# Fitting a nanobody to a charged helix and strand

How does a binder grip a surface where opposite charges sit among hydrophobic side chains? Our target, a DUF503 domain-containing protein, poses that problem. A helix presents Lys62, Glu66, Ile69, Gln70 and Asp77, and a strand runs from Arg84 past Ile89 to Arg91. A charge that suits one residue may repel its neighbor.

Target sequence: MIIYAEIECLLYESNSLKEKRSLIKKVLSKIKNDFNVSVAELDYHDLWQRTKLGIVTISNEKARAEKVIQSVLKMIDTFPELERTITEIERV

Starting nanobody: QVQLVESGGGLVQAGGSLRLSCAASGAFSSLSAMTWFRQAPGKEREFVAAVEIRRSSETYLPSVKGRFTISRDNAKNTVYLQMSSLKPEDTAVYYCGGGPSSSYYEVESIHYWGQGTQVTVSS

The predicted pose of the binder on its target:
């Protein structure tokens, strides 16, 4: 089972691309370290108040893959600097 | 208990638009999201779009993003699915669903279902 998600977020209190990149690097590193996923910033690299993250996970069980994606979304929601706006989720 | 009632389905030409409504009654605050699914003849019910009850987060199937927009009216406990640029492959019975689970994009996680509304897109 493969699940793919694209997650758009607004970034609050970011006043420069440098501040955004520091935050996104922290978020990406935490996702990579804490979960069995591949993750990258997919779009809005040049915008300081917006990001799009791509996440993919694979498991031999549907419920396990779903739980990984849920856990990543929940972890993103713990960052007060971020607000999830639009997410795309597809089983591949 | 939550009761869900869909409306707004019908027959429409390819390229046309349609707006579905899902009215919720009962313990609305117990839901994590209100979700649209669809089921074409001979196929499994599939996720289409959802909006979370407590935040403004929207989730979409990639093939409908940009064409479909989910929205809600909290005063009426109603969720809408605005469908545009409709294609024959969008033909299905559209179901509104909900439940307490954060996995609102999975059929198995949905606790409450409406009875469905037919959408037919002709060439």
């Amino acid at each position: 089972m493969i699940i793919y998600a694209e997650i758009e977020c607004l970034l609050y209190e970011s006043n420069s691309l440098k501040e955004k990149r520091s935050l996104i690097k922290k978020v990406l590193s935490k996702i990579k370290n804490d979960f069995n996923v591949s993750v990258a910033e997919l779009d809005y690299h040049d915008l300081w108040q917006r990001t799009k993250l791509g996440i993919v996970t694979i498991s031999n069980e549907k419920a396990r893959a779903e739980k990984v994606i849920q856990s990543v979304l929940k972890m993103i929601d713990t960052f007060p600097e971020l607000e999830r706006t639009i997410t795309e989720i597809e089983r591949v | 208990q939550v009761q869900l009632v869909e409306s707004g389905g019908g027959l429409v030409q390819a390229g046309g638009s349609l707006r579905l409504s899902c009215a919720a009654s009962g313990a609305f605050s117990s839901l994590s999201a209100m979700t649209w699914f669809r089921q074409a003849p001979g196929k499994e019910r599939e996720f289409v779009a959802a909006v979370e009850i407590r935040r403004s987060s929207e989730t979409y199937l990639p093939s409908v993003k940009g064409r479909f927009t989910i929205s809600r009216d909290n005063a009426k406990n109603t969720v809408y699915l605005q469908m545009s640029s409709l294609k024959p492959e969008d033909t299905a019975v559209y179901y509104c669903g909900g439940g307490p689970s954060s996995s609102y994009y999975e059929v198995e996680s949905i606790h409450y279902w409406g009875q469905g509304t037919q959408v037919t897109v002709s060439s």

All the structures and binding effects here come from computation, not experiment. Numbering is sequential along each chain, with no antibody scheme. Every mutation is in the nanobody, and each candidate is compared with the reference, the best design so far.

## Ser57→Pro and Ser103→Thr

We begin with Ser57 in CDR2, which hydrogen-bonds to the target's Arg84, and Ser103 in CDR3, which hydrogen-bonds to its Gln70. With proline and threonine there, predicted affinity is about level, and the reference stays. Pro57 rests against Arg84 and Thr103 against the target's Glu66, perhaps offsetting the lost hydrogen bonds.

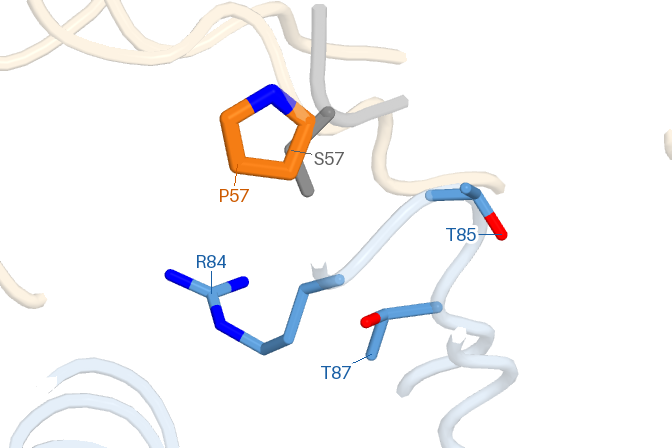
Ser57→Pro beside target Arg84, Thr85 and Thr87, with the old side chain gray, the new one orange and target residues blue. Dashes in these pictures mark polar contacts in a single prediction; the text follows the consensus of the predictions, so the two can differ.

## Ser57→Gly and Ser103→Asn

The same hydrogen-bonding serines now become glycine and asparagine. Computed binding goes down. No reliable placement emerges, so we can only guess at why: glycine may loosen CDR2.

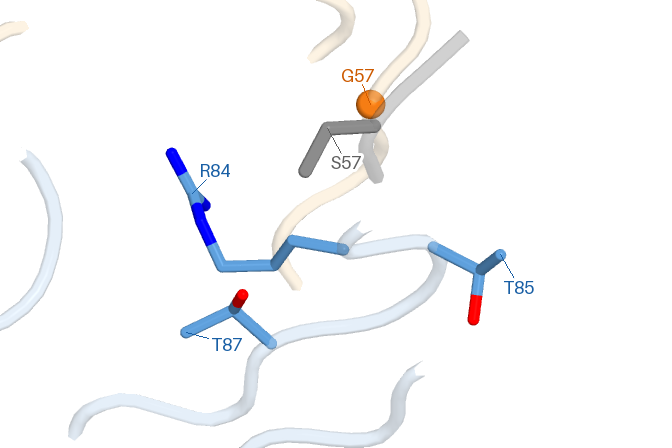
Ser57→Gly near target Arg84, Thr85 and Thr87.

## Arg55→Gln and Glu106→Pro

Arg55 in CDR2 forms a salt bridge with the target's Asp77, while Glu106 in CDR3 bridges to its Lys62 and Arg91. Replacing both makes predicted affinity fall sharply, and the docking becomes uncertain. Charge pairs vanish from both loops, and proline may also distort CDR3.

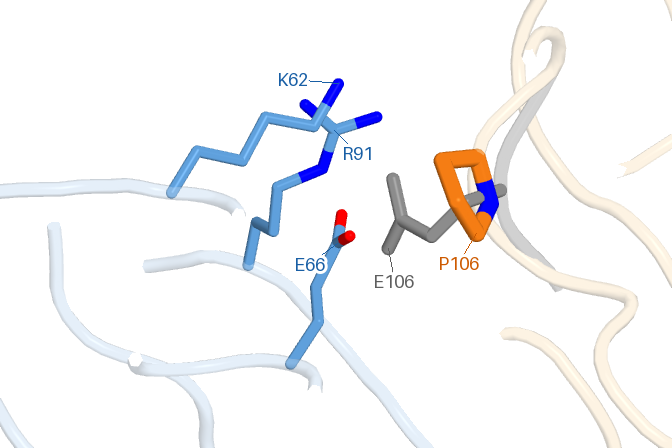
Glu106→Pro overlaid on the reference pose, with target Lys62, Glu66 and Arg91.

## Glu58→Tyr and Thr59→Trp

In CDR2, Glu58 pairs its backbone with the target's Thr85 and Thr87, and Thr59 lies against Thr87 and Ile89. The doubly aromatic candidate scores far below the reference, without a dependable pose. Large rings plausibly keep the paired strands apart.

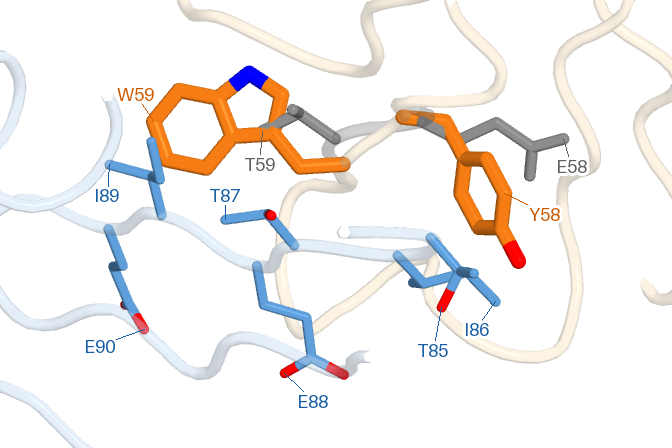
Glu58→Tyr and Thr59→Trp overlaid on the reference pose, along target Thr85 through Glu90.

## Glu58→Thr, Tyr105→Phe and Glu106→Leu

Glu58 is again the strand-pairing residue. In CDR3, Tyr105 touches the target's Ile89 and hydrogen-bonds to the backbone of its Glu66, while Glu106 holds its salt bridges close to that same acid. Predicted affinity rises, and all three mutations enter the reference.

Thr58 keeps the backbone pairing, Phe105 nestles among the target's Glu66, Ile69, Gln70 and Ile89, and Leu106 leans on Glu66. Threonine suits strands, phenylalanine suits isoleucines, and leucine removes a repulsion at the cost of salt bridges. Any of these could contribute.

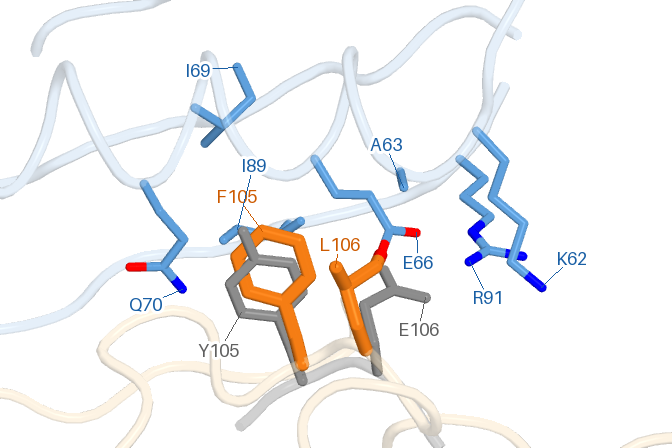
Tyr105→Phe and Glu106→Leu among target Lys62, Glu66, Ile69, Gln70, Ile89 and Arg91.

## Glu52→Asp, Thr58→Tyr and Phe105→Leu

Glu52 in CDR2 forms a salt bridge with the target's Arg84, Thr58 pairs with the strand, and Phe105 sits between helix and strand. This candidate is a much poorer predicted binder, with no trustworthy placement. Aspartate may fall short, leucine may underfill the space, or tyrosine may crowd the strand.

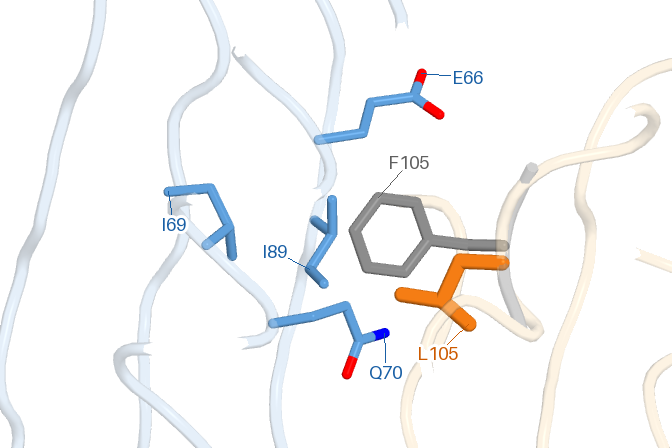
Phe105→Leu overlaid on the reference pose, with target Glu66, Ile69, Gln70 and Ile89.

## Thr58→Ser, Tyr104→Gln and Phe105→Leu

Here strand-pairing Thr58 and Phe105, beside the target's isoleucines, change along with Tyr104, which rests on its Gln70. The combination is computed to be unfavorable, and its pose is unresolved. All three side chains shrink, so lost packing is a reasonable suspicion.

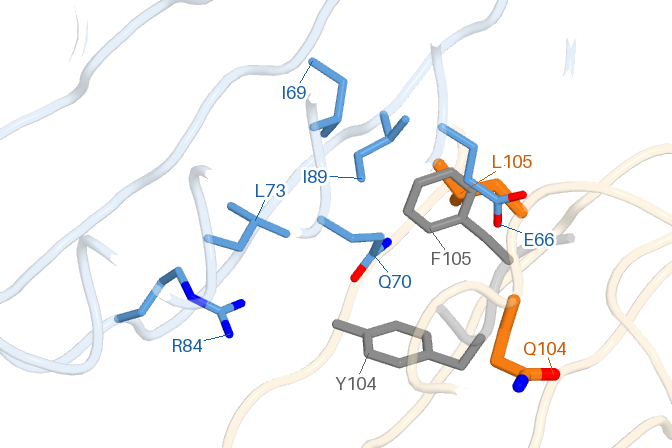
Tyr104→Gln and Phe105→Leu near target Glu66, Ile69, Gln70 and Ile89.

## Ser56→Tyr and Ser103→Ala

Ser56 in CDR2 only grazes the target's Glu83 and Thr85, and Ser103 now just brushes Gln70. The candidate scores below the reference. Tyr56 finds little to hold, and although Ala103 meets Gln70, Tyr104 loses that contact and Phe105 leaves Glu66. A shift in CDR3 may be the cost.

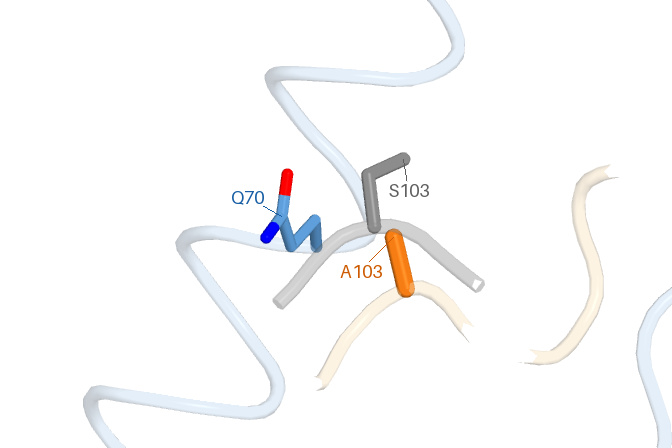
Ser103→Ala beside target Gln70.

## Arg55→Met, Ser57→Thr and Glu108→Arg

Arg55 pairs with the target's Asp77, Ser57 touches its Arg84, and Glu108 in CDR3 forms a salt bridge with its Lys62. Computed binding drops steeply, leaving the arrangement in doubt. Methionine cannot replace the charge pair, and Arg108 would probably repel Lys62.

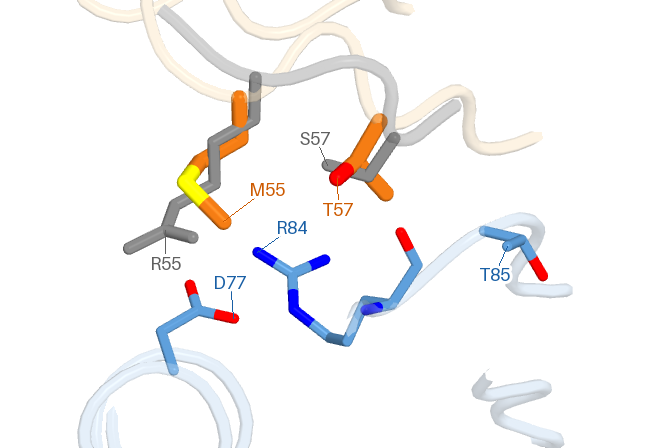
Arg55→Met and Ser57→Thr overlaid on the reference pose, with target Asp77, Arg84 and Thr85.

## Phe105→His and Glu108→Lys

Now we change Phe105, against the target's Ile69 and Ile89, together with Glu108, the partner of its Lys62. The result is computed to be strongly unfavorable, and no convincing complex forms. Histidine is probably too polar for the isoleucines, while lysine would face a like charge.

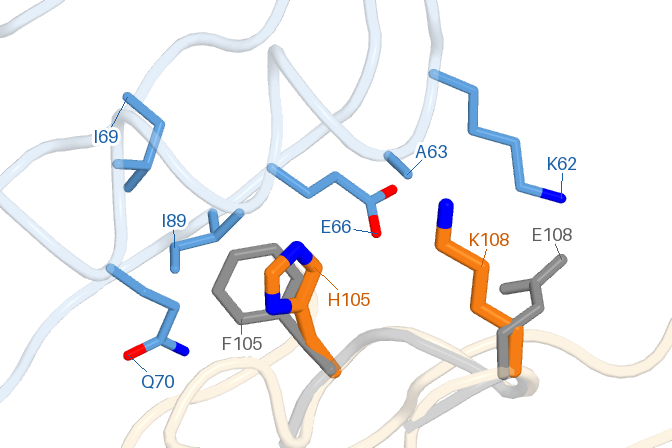
Phe105→His and Glu108→Lys overlaid on the reference pose, with target Lys62, Glu66, Ile69 and Ile89.

## Arg55→Lys and Thr59→His

Arg55 both lies against the target's Asp77 and pairs with its charge, and Thr59 contacts Thr87 and Ile89. Predicted affinity falls a long way, with no settled pose. Lysine keeps the charge but may miss arginine's geometry, or histidine may be too bulky beside the strand.

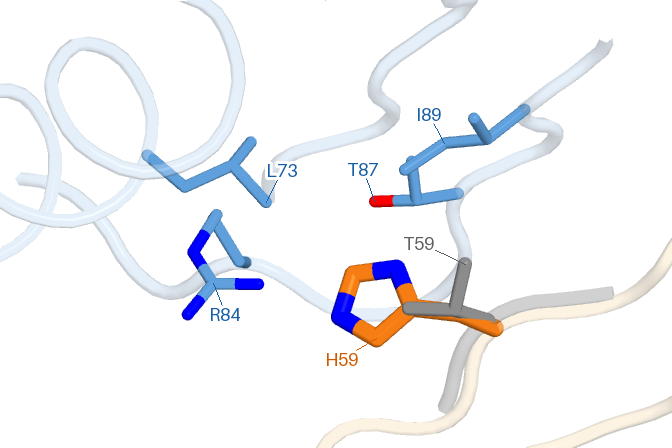
Thr59→His overlaid on the reference pose, with target Leu73, Arg84, Thr87 and Ile89.

## Arg55→Phe, Leu106→Met and Glu108→Pro

Arg55 and Glu108 make salt bridges to the target's Asp77 and Lys62, and Leu106 touches its Glu66. This candidate scores far below the reference and cannot be placed reliably. Removing both bridges is a likely cause, though the mutations cannot be separated.

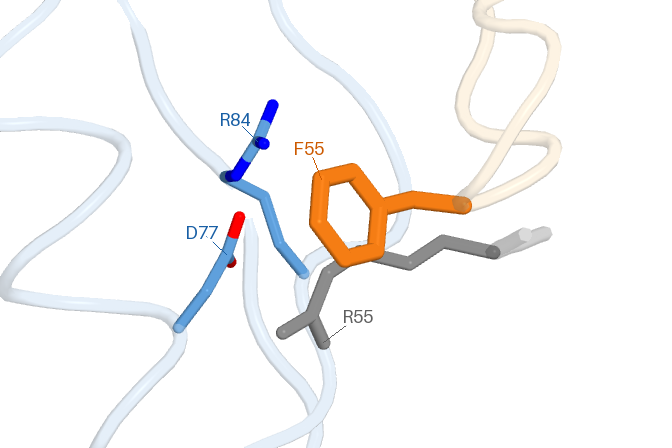
Arg55→Phe near target Asp77 and Arg84.

## Phe105→Tyr and Val107→Glu

Phe105 contacts the target's helix and Ile89, whereas Val107 in CDR3 has no lasting partner. Computed binding goes down sharply, and the pose is uncertain. The starting design accommodated Tyr105, so if its hydroxyl is the trouble, that probably depends on the surrounding loop.

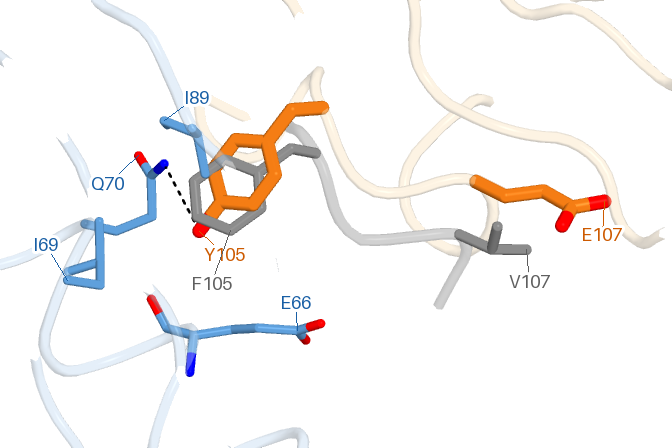
Phe105→Tyr and Val107→Glu, with target Glu66, Ile69, Gln70 and Ile89.

## Ser57→Asn and Leu106→Ile

Ser57 sits against the target's Arg84, and Leu106 against its Glu66. Predicted affinity is essentially unchanged, so the reference stands. Asn57 hydrogen-bonds to Arg84 and Thr87, Ile106 keeps the Glu66 contact, and Tyr104 leaves Gln70. Extra hydrogen bonds may do little more than replace those made to water.

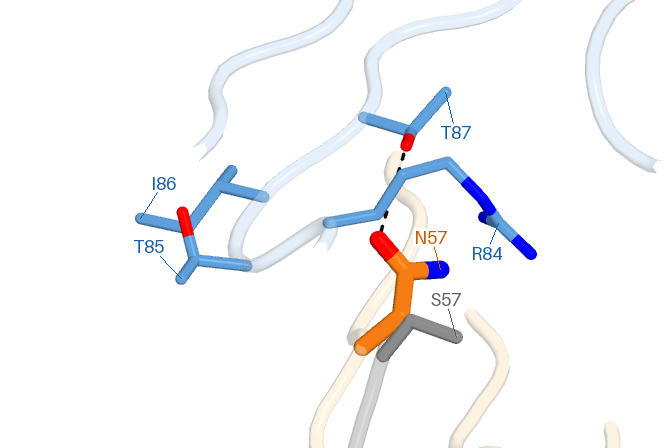
Ser57→Asn beside target Arg84, Thr85, Ile86 and Thr87.

## Ser57→Ala and Tyr104→Leu

Ser57 still touches the target's Arg84, and Tyr104 its Gln70. This candidate is a better predicted binder, and we carry both mutations forward. Ala57 stays against Arg84, while Leu104 makes no persistent contact. The contacts do not explain the gain, which may come from loop shape.

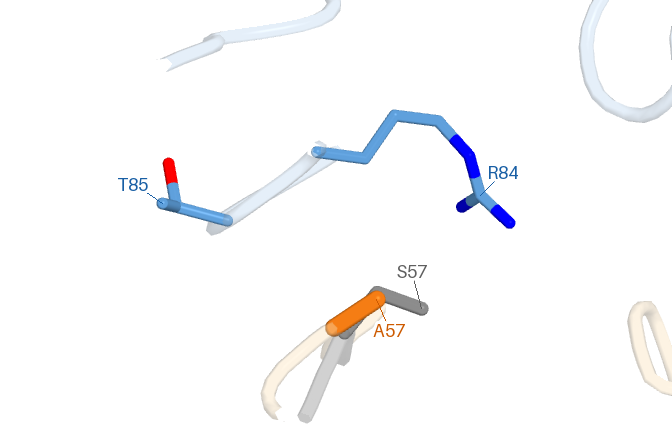
Ser57→Ala beside target Arg84 and Thr85.

## Thr59→Phe and Leu106→Met

Thr59 lies on the target's Thr87 and Ile89, and Leu106 on its Glu66. Predicted affinity falls heavily, with no credible docking. Tryptophan, histidine and phenylalanine at 59 have all accompanied large losses, suggesting limited room, but Met106 has also appeared only in losing candidates.

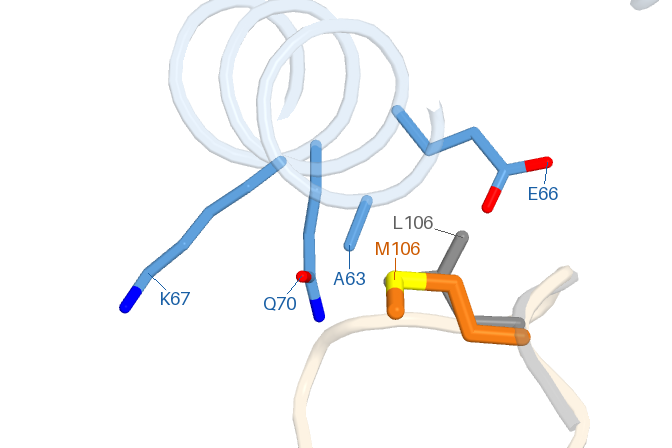
Leu106→Met overlaid on the reference pose, with target Ala63, Glu66, Lys67 and Gln70.

## Ser32→Tyr and Val107→Glu

Neither Ser32 in CDR1 nor Val107 keeps steady contact with the target. Computed binding goes up, and both mutations join the reference. Tyr32 hydrogen-bonds to the target's Gln70, while Glu107 remains unengaged. Tyrosine's longer reach is a plausible explanation, though it is not tested alone. Tolerating Glu107 here also casts more suspicion on Tyr105 in their earlier pairing.

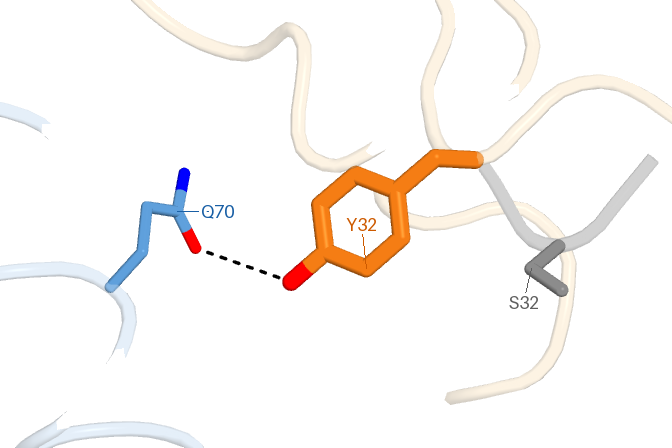
Ser32→Tyr beside target Gln70.

## Ser29→Leu, Glu108→Ser and Ser109→Gly

Ser29 in CDR1 has no regular partner, Glu108 pairs with the target's Lys62, and Ser109 in CDR3 skims its Glu66. The candidate scores below the reference. None of the new residues holds a contact, so the lost salt bridge is the simplest explanation.

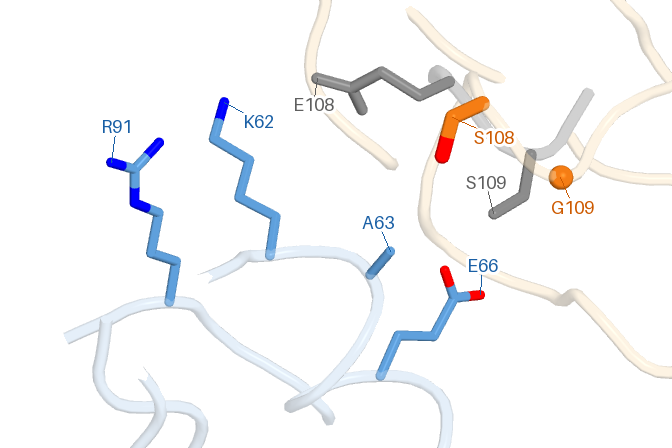
Glu108→Ser and Ser109→Gly near target Lys62, Ala63, Glu66 and Arg91.

## Leu104→Tyr and Phe105→Tyr

In the current reference, both residues hydrogen-bond through their backbones to the target's Glu66. Leu104 also touches Gln70, and Phe105 meets Ile3, Ile69 and Ile89. Restoring the original tyrosines is computed to be very unfavorable, and the placement becomes unreliable. The remodelled loop may leave no room for a hydroxyl among those isoleucines.

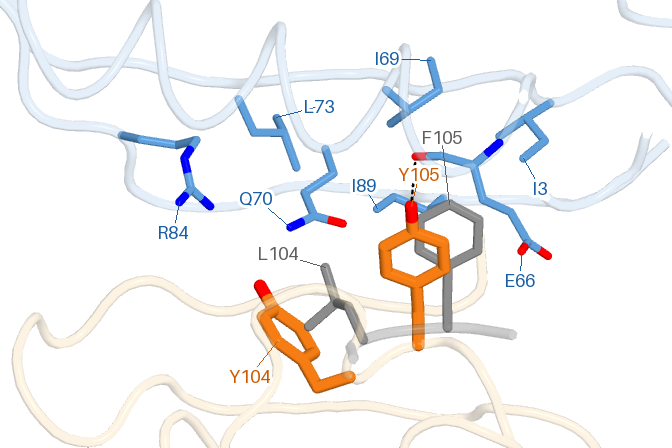
Leu104→Tyr and Phe105→Tyr near target Ile3, Glu66, Ile69, Gln70 and Ile89.

## What this target wants

The best design carries Ser32→Tyr, Ser57→Ala, Glu58→Thr, Tyr104→Leu, Tyr105→Phe, Glu106→Leu and Val107→Glu. Its predicted binding is far better than the start's, with moderate confidence in the interface.

Final nanobody: QVQLVESGGGLVQAGGSLRLSCAASGAFSSLYAMTWFRQAPGKEREFVAAVEIRRSATTYLPSVKGRFTISRDNAKNTVYLQMSSLKPEDTAVYYCGGGPSSSLFLEESIHYWGQGTQVTVSS

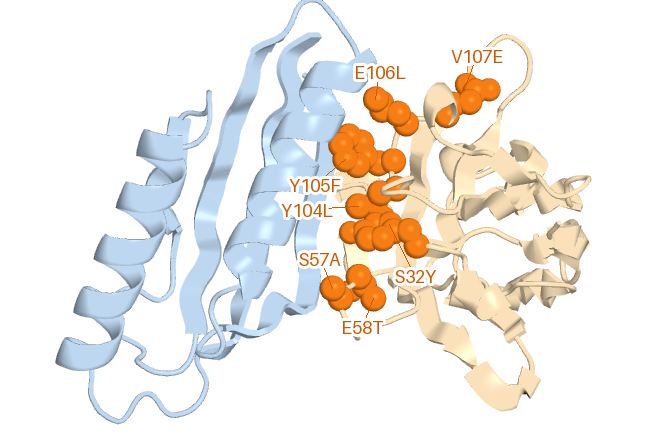
The final complex, with the target pale blue, the nanobody pale orange and mutated side chains as orange spheres.

Along the target's strand, the predictions favor backbone pairing through the nanobody's Thr58 and Tyr60, with compact side chains at 57 to 59. Against the helix, they favor phenylalanine at 105 among the target's isoleucines, aliphatic residues at 104 and 106, and tyrosine at 32 reaching Gln70.

Around these, the favored design keeps matched charges: the nanobody's Glu52 with the target's Arg84, Arg55 with Asp77, Glu108 with Lys62, and framework Lys65, never mutated, with Glu8 and Glu88.

Since mutations always come in groups, advice on single positions is inference. With that caution, the predictions argue against rings at 58 or 59, smaller or more polar residues at 105, replacing Arg55, and removing or reversing the negative charge at 108.